Single replacements in a minibinder against desulfoferrodoxin

The target is desulfoferrodoxin, with the sequence: MAEKMGIYKCEKCGNIVQVLHGEKPPVTCCGKPMERLVENTVDAAVEKHVPVVEKIEGGYKVKVGSTAHPMTSEHYIQWIELTSEDDTFVQRKMLTPDNAPEAVFKTDADKVVAREYCNLHGLWKA

The starting binder has 81 residues: EEAVLLQITKDKKGVLVKVYHLPDKPDNTFELDDKNAKSKVLREGESTIIDTVVNGKRLKVRAILKDDIVSVRILEEKNLN

Modelled complex:
Amino acid sequence: MAEKMGIYKCEKCGNIVQVLHGEKPPVTCCGKPMERLVENTVDAAVEKHVPVVEKIEGGYKVKVGSTAHPMTSEHYIQWIELTSEDDTFVQRKMLTPDNAPEAVFKTDADKVVAREYCNLHGLWKA
Amino acid sequence: EEAVLLQITKDKKGVLVKVYHLPDKPDNTFELDDKNAKSKVLREGESTIIDTVVNGKRLKVRAILKDDIVSVRILEEKNLN
């Protein structure tokens, strides 16, 4: 499943990159092909990861998830991302465990896609 | 074909934005290497344009850090006469 703005991770060193141009890069890291991360879209019963997107004046507010996800040094949301559907624009809030799992993005984009990355549970999409 | 990859990492001084250009090669395999990246550490209020050529076209990547949000926009300029 090739996707615009696809995200790839090195399983050995943890490097994460995002495709800005091109569909499926022939990229390796640490001598191995990087693995494309597949977005999860359905929450578990207890821990919520799927981003919740609220349209606000001048942009969007994104929370992770319908109840706040844990934010500890061992288990936290590393970033929240908003992209335009035309793939010309990406915004990220890079988070630390001291942050709330939320972000406010200013944009005039009509249609957006929100994603978030959890250090233990991977990539999630609204 | 050629590709452009983005990496964004948080550090104490700000946000590091890296843009990798992956050339089209016969083996279609390219090891990720910082030597093939252009990068900039952005502090609050700073911006940069990272400029590369992809498949014969200039591709400009504008990155801005403002209000703790890094915003990256892909700009494309086809004919540079």

All structures and outcomes described here are computed predictions, and none has been tested by experiment.

The first design, L22Y, leaves predicted affinity essentially unchanged. Leu22, in the binder's second strand, rests against target Val27. The larger tyrosine finds no stable partner, while binder Phe30 settles against target Pro25, Pro26 and Val27, and binder Gln7 and Glu31 give up some contact. These changes may offset one another. The starting sequence remains the current lead.

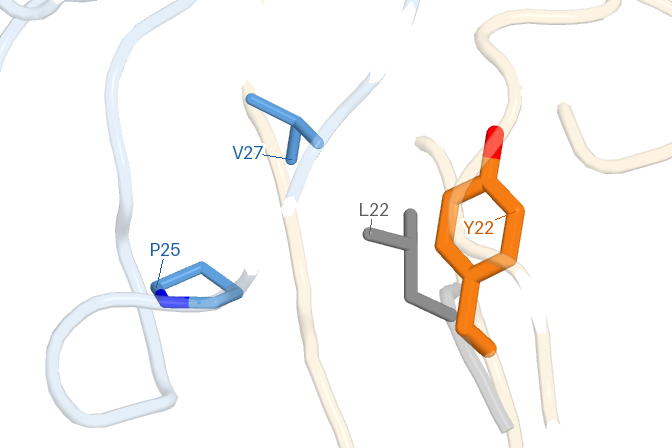
L22Y beside target Pro25 and Val27, with the old side chain in gray, the new one in orange and target residues in blue. Here and below, any dashes link polar atoms that lie close in one sampled model; the discussion ignores those that don't recur across predictions.

E31V performs about as well as the current lead in silico. Glu31, in a binder loop, hydrogen-bonds to target Thr28 and the backbone of Cys30 and Gly31, and lies against Cys29. Valine has no polar side-chain group and only grazes Thr28, which suggests that the glutamate's bonds bring little net benefit.

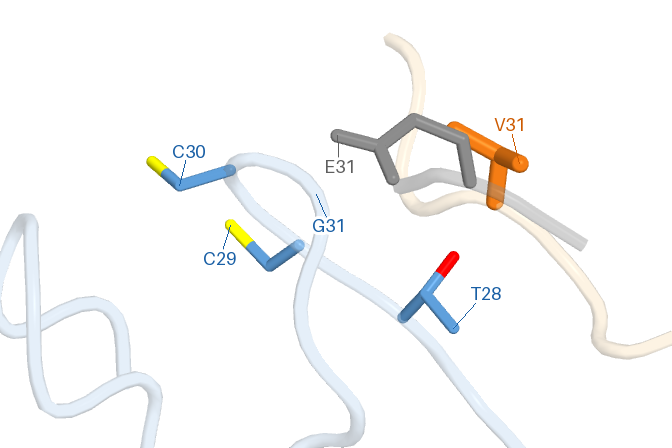
E31V with target Thr28, Cys29, Cys30 and Gly31.

With T9S, the score hardly moves. Threonine and serine at this position in the binder's first strand both make only glancing contact with target Met94, so the methyl group that distinguishes them probably has little to do at the interface.

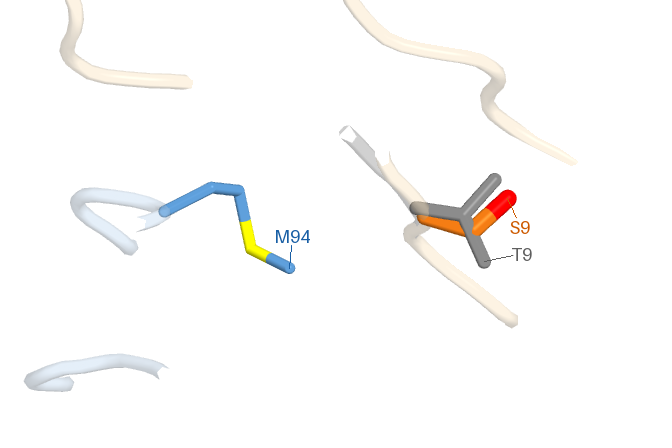
T9S next to target Met94.

V4F increases predicted affinity. In the binder's first strand, Val4 forms backbone hydrogen bonds with target Leu20 and His21 and leans on both residues. Phenylalanine keeps the bonds but rests only on His21, a plausible partner for an aromatic ring. Elsewhere, binder Leu59 meets target Leu20, and binder Glu77 gains a salt bridge to target Lys4 and a hydrogen bond to His21, while binder Val54, Val61 and Val72 lose packing contacts. The benefit may come from this rearrangement as much as from the ring. V4F is carried forward as the current lead.

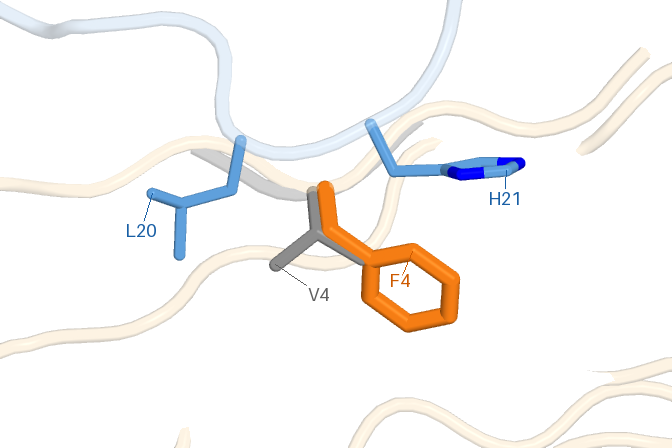
V4F with target Leu20 and His21.

Adding E1G makes no clear difference by the score. The binder's N-terminal glutamate hydrogen-bonds to target His21, whereas glycine makes no lasting contact. A bond from a presumably mobile chain end seems to be worth little, and the current lead keeps Glu1.

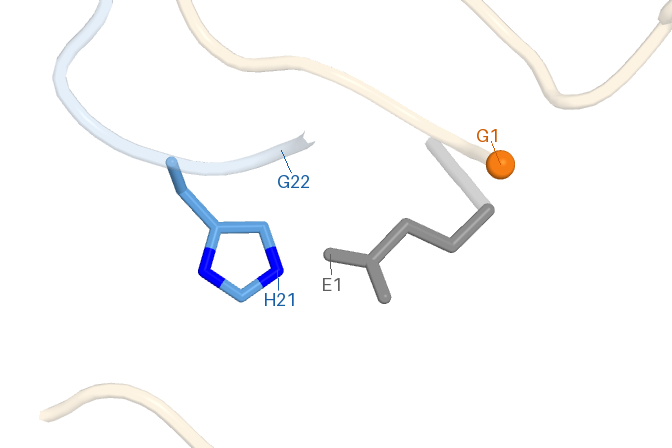
E1G near target His21 and Gly22.

D68T is neither a better nor a poorer predicted binder. Aspartate and threonine in this binder loop both just brush target Arg92 and Lys93, so removing the negative charge breaks no established salt bridge. A new contact between binder Leu22 and target Pro25 brings no evident advantage.

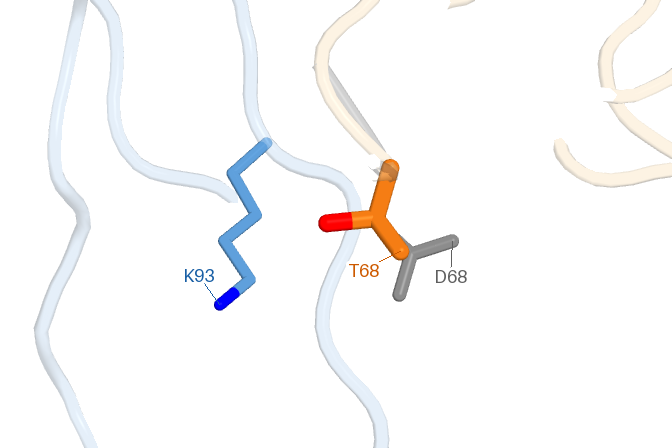
D68T beside target Lys93.

I8Q underperforms the current lead in silico. Ile8, in the binder's first strand, sits against target Arg92 and Met94, whose long side chains offer nonpolar surface. Glutamine retains only the Met94 contact, and the binder shifts on the target. Binder Phe4 loses its backbone bonds to target Leu20 and His21 and its packing against the histidine. Instead, binder Glu2 pairs with Leu20, and binder Ala3 meets target Val17 and Val19. A polar amide at position 8 appears less able to hold the strand in its former alignment.

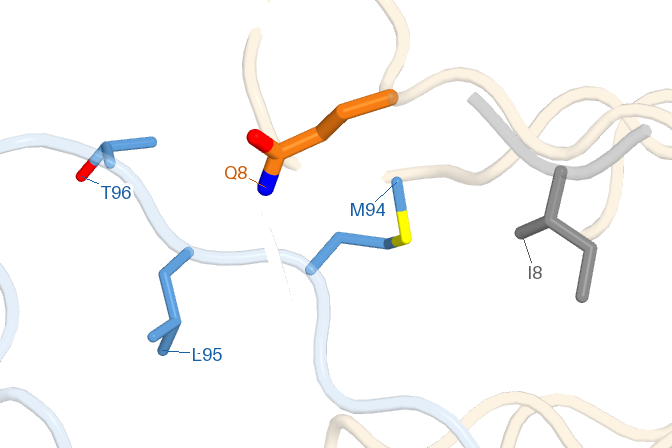
I8Q with target Met94, Leu95 and Thr96, the old binder superimposed on the new pose.

Predicted affinity holds steady with R73Q. Arg73, in the binder's sixth strand, lies against target Phe89. Glutamine preserves that contact and adds a hydrogen bond to the backbone of target Thr88. The positive charge seems dispensable, and the added bond gives no clear gain.

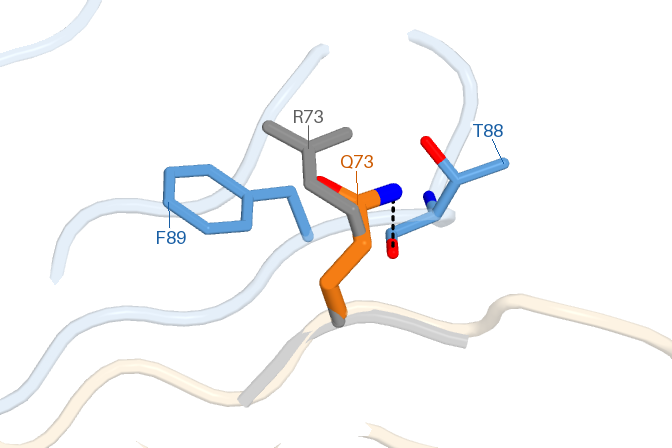
R73Q alongside target Thr88 and Phe89.

E31M is level with the current lead by the score. Like valine, methionine gives up the hold of binder Glu31 on the target loop from Thr28 to Gly31 and merely skims Thr28. Binder Glu1 also comes near the like-charged target Glu23. The longer nonpolar side chain apparently finds no useful surface here either.

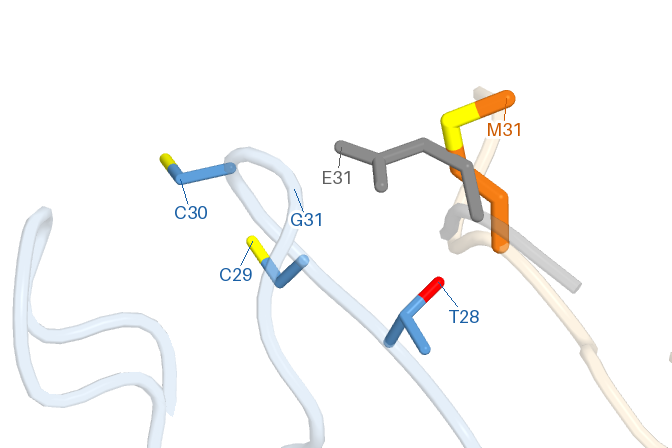
E31M and the target segment from Thr28 to Gly31.

F30Y yields a comparable predicted binder. In the current lead, the binder's loop residue Phe30 engages target Pro26 and Thr28 through backbone hydrogen bonds. Tyrosine makes the same bonds, and its hydroxyl acquires no target partner.

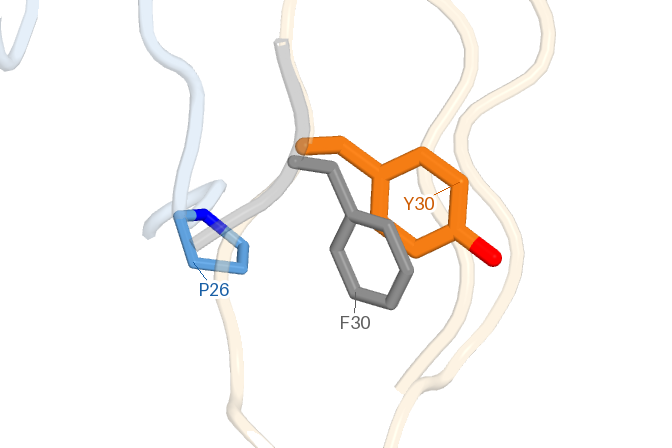
F30Y next to target Pro26.

F30H also leaves predicted affinity about where it was. The smaller, more polar ring preserves the backbone bonds to target Pro26 and Thr28. Together with the tyrosine result, this suggests that the main chain does most of the work at binder position 30 in this setting.

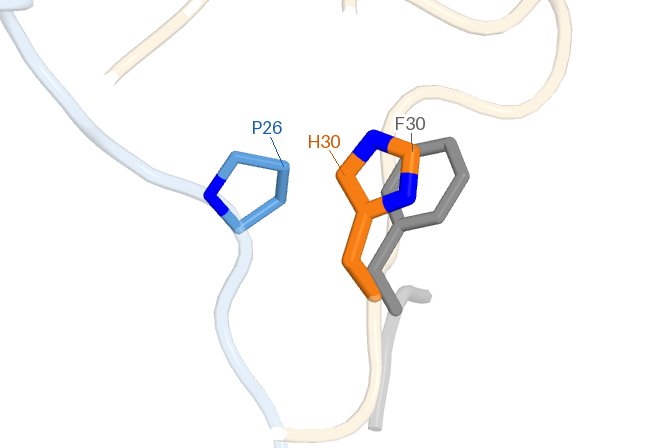
F30H next to target Pro26.

D24L outperforms the current lead in silico. Asp24, in a binder loop, has no persistent contact with the target, whereas leucine lies against target Pro25, whose nonpolar ring suits a hydrocarbon side chain better than a carboxylate. Binder Phe30 also reaches Pro25, and binder Leu5 meets target Val27. Meanwhile, binder Glu31 loses its contacts with target Thr28 and Cys29, and binder Glu2 approaches the negative charge of target Glu23. The added hydrophobic packing probably outweighs these changes. The current lead becomes V4F+D24L.

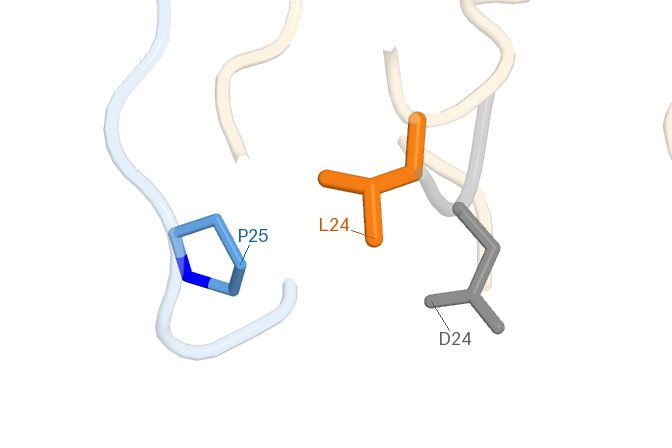
D24L with target Pro25, the old binder superimposed on the new pose.

On this background, E1G is superior by the score. Binder Glu1 now lies against target Glu23, placing negative charges together. Glycine removes that pairing and only grazes Glu23, while binder Glu2 gains hydrogen bonds involving the backbone with target His21 and Glu23. Relief of repulsion would explain the contrast with the earlier E1G design, in which the glutamate being removed was bonded to His21. The value of a replacement can thus depend on the rest of the sequence. The current lead is now E1G+V4F+D24L.

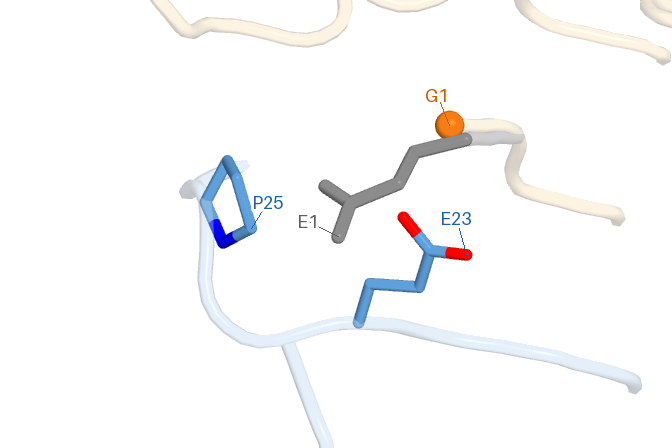
E1G near target Glu23 and Pro25.

A3V produces no appreciable change in predicted affinity. Ala3, in the binder's first strand, scarcely reaches target His21, while the bulkier valine rests on target Gly22 and Glu23. Binder Leu32 loses contact with target Val27, which may cancel any gain.

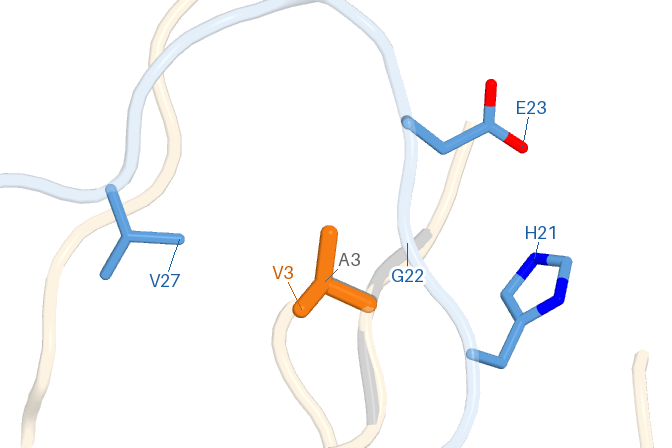
A3V among target His21, Gly22, Glu23 and Val27.

I8L roughly matches the current lead in silico. Leucine lies against both target Arg92 and Met94, as isoleucine does, although binder Glu2 loses a backbone hydrogen bond to target His21. Set beside I8Q, the result suggests that nonpolar character matters more at binder position 8 than the exact branching of the side chain.

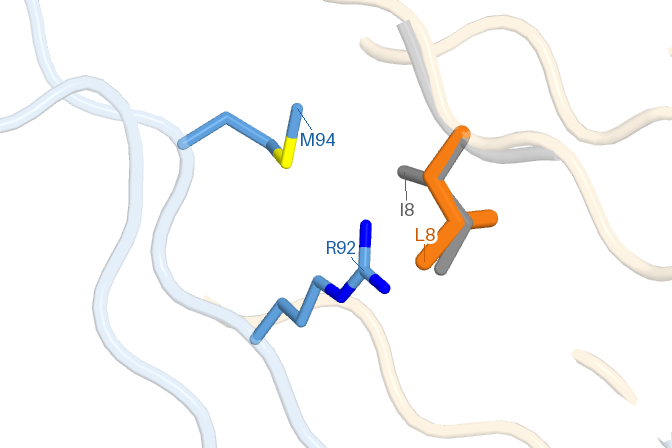
I8L with target Arg92 and Met94.

The score does not separate T29V from the current lead. Thr29, in a binder loop, sits against target Thr28, and the similarly shaped valine touches Pro26 as well. Binder Leu22 meanwhile parts from target Val27. The threonine hydroxyl seems unnecessary, but exchanging it for a methyl group offers no net advantage.

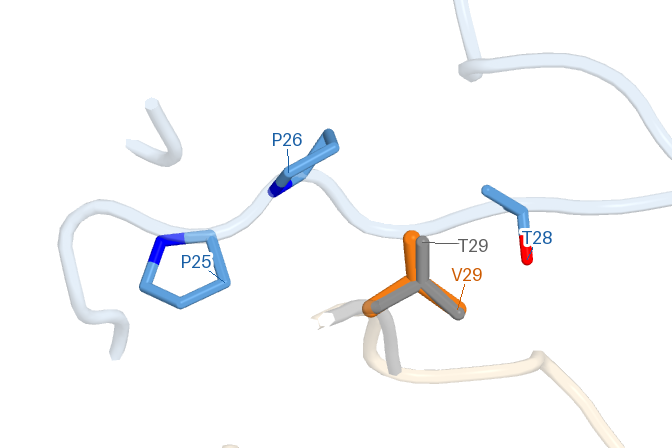
T29V beside target Pro25, Pro26 and Thr28.

Q7M is an equivalent predicted binder. Gln7, in the binder's first strand, hydrogen-bonds to target Asn15, whereas methionine lies along Asn15 and Val17. With polar and nonpolar groups side by side, this part of the target appears to accept either kind of interaction.

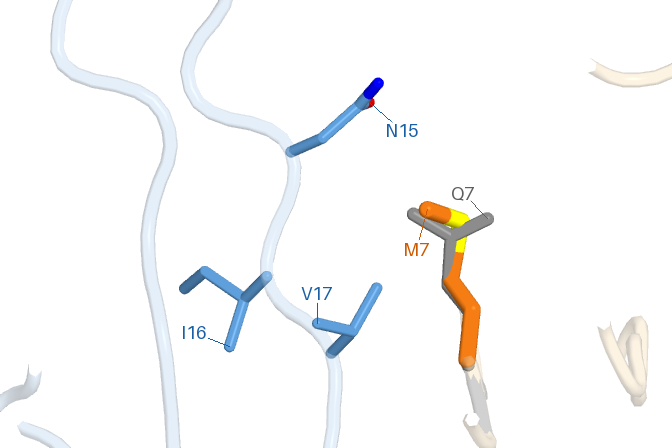
Q7M with target Asn15, Ile16 and Val17.

R73D has little effect on predicted affinity. The short aspartate gives up arginine's packing against target Phe89 and makes only marginal contact there and at Thr88. Neighbouring binder residues Ile69 and Ser71 lose interactions around target Phe89 and Gln91, although Ser71 now leans on Gln91. New packing of binder Glu2 on target His21 and binder Leu6 on target Val90 may compensate. Positive, neutral and negative side chains all fare similarly at binder position 73.

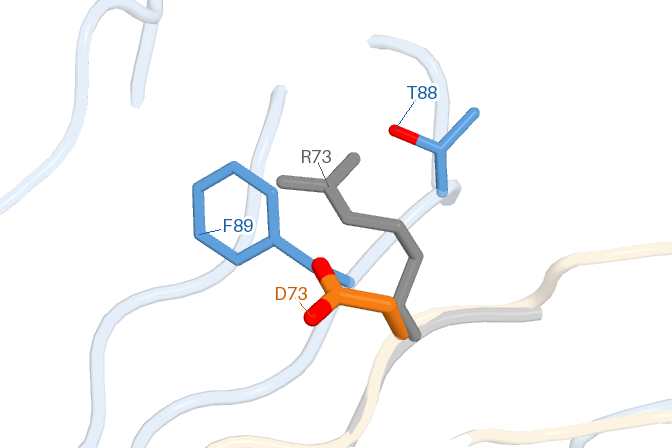
R73D alongside target Thr88 and Phe89.

S71E performs on a par with the current lead in silico and is not retained. Ser71, in the binder's sixth strand, touches target Phe89 and hydrogen-bonds to Gln91. Glutamate keeps a bond to Gln91 and transfers its packing to that residue. Binder Ile69 gains contact with target Arg92, while binder Ile74 no longer rests on target Thr88. The exchange appears to be about even.

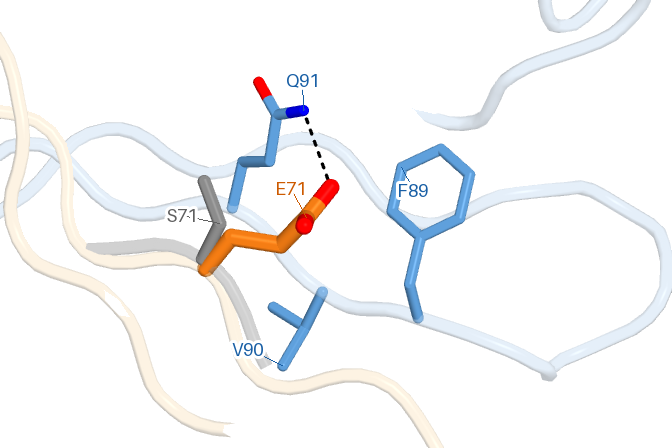
S71E with target Phe89, Val90 and Gln91.

The best design overall is E1G+V4F+D24L, a far better predicted binder than the starting sequence, with a confidently modelled interface. Its sequence is: GEAFLLQITKDKKGVLVKVYHLPLKPDNTFELDDKNAKSKVLREGESTIIDTVVNGKRLKVRAILKDDIVSVRILEEKNLN

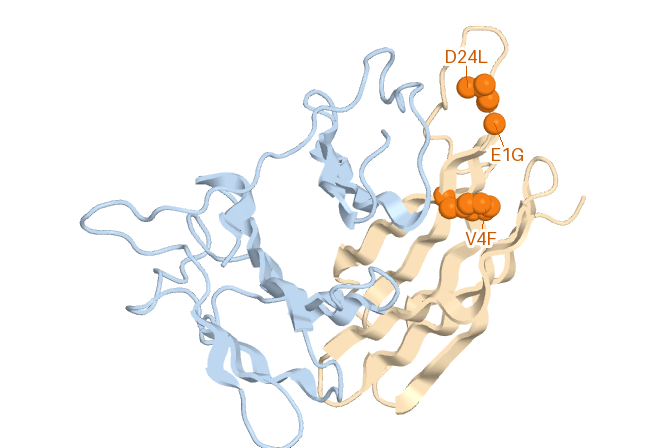
The whole complex, with the target in pale blue, the binder in pale orange and the replacements E1G+V4F+D24L as orange spheres.

The predictions favor a binder that pairs its backbone with three stretches of this target. Binder Phe4 and Leu6 bond to target Gln18, Leu20 and His21; binder Val70, Val72 and Ile74 bond to target Arg92, Val90 and Thr88; and binder Phe30 and Leu32 bond to the target loop at Pro26 and Thr28. Nonpolar side chains fill in around these bonds, with binder Leu5 and Leu32 on target Val17 and Val27, and binder Ile69 on target Phe105. Those side chains are never varied, so their importance is inferred from the structure alone.

Among the varied binder positions, the predictions favor an aromatic ring at 4 against target His21, isoleucine or leucine at 8 against target Arg92 and Met94, and a hydrophobic residue such as leucine at 24 against target Pro25. Once Leu24 is present, glycine is preferred to glutamate at position 1. Binder positions 3, 7, 9, 22, 29, 30, 31, 68, 71 and 73 tolerate the replacements tried, and an extra contact there does not by itself raise predicted affinity. The features that the predictions suggest avoiding are a polar side chain such as glutamine at position 8, an aspartate at 24 that leaves the target's proline unengaged, and an acidic first residue where it would lie against target Glu23.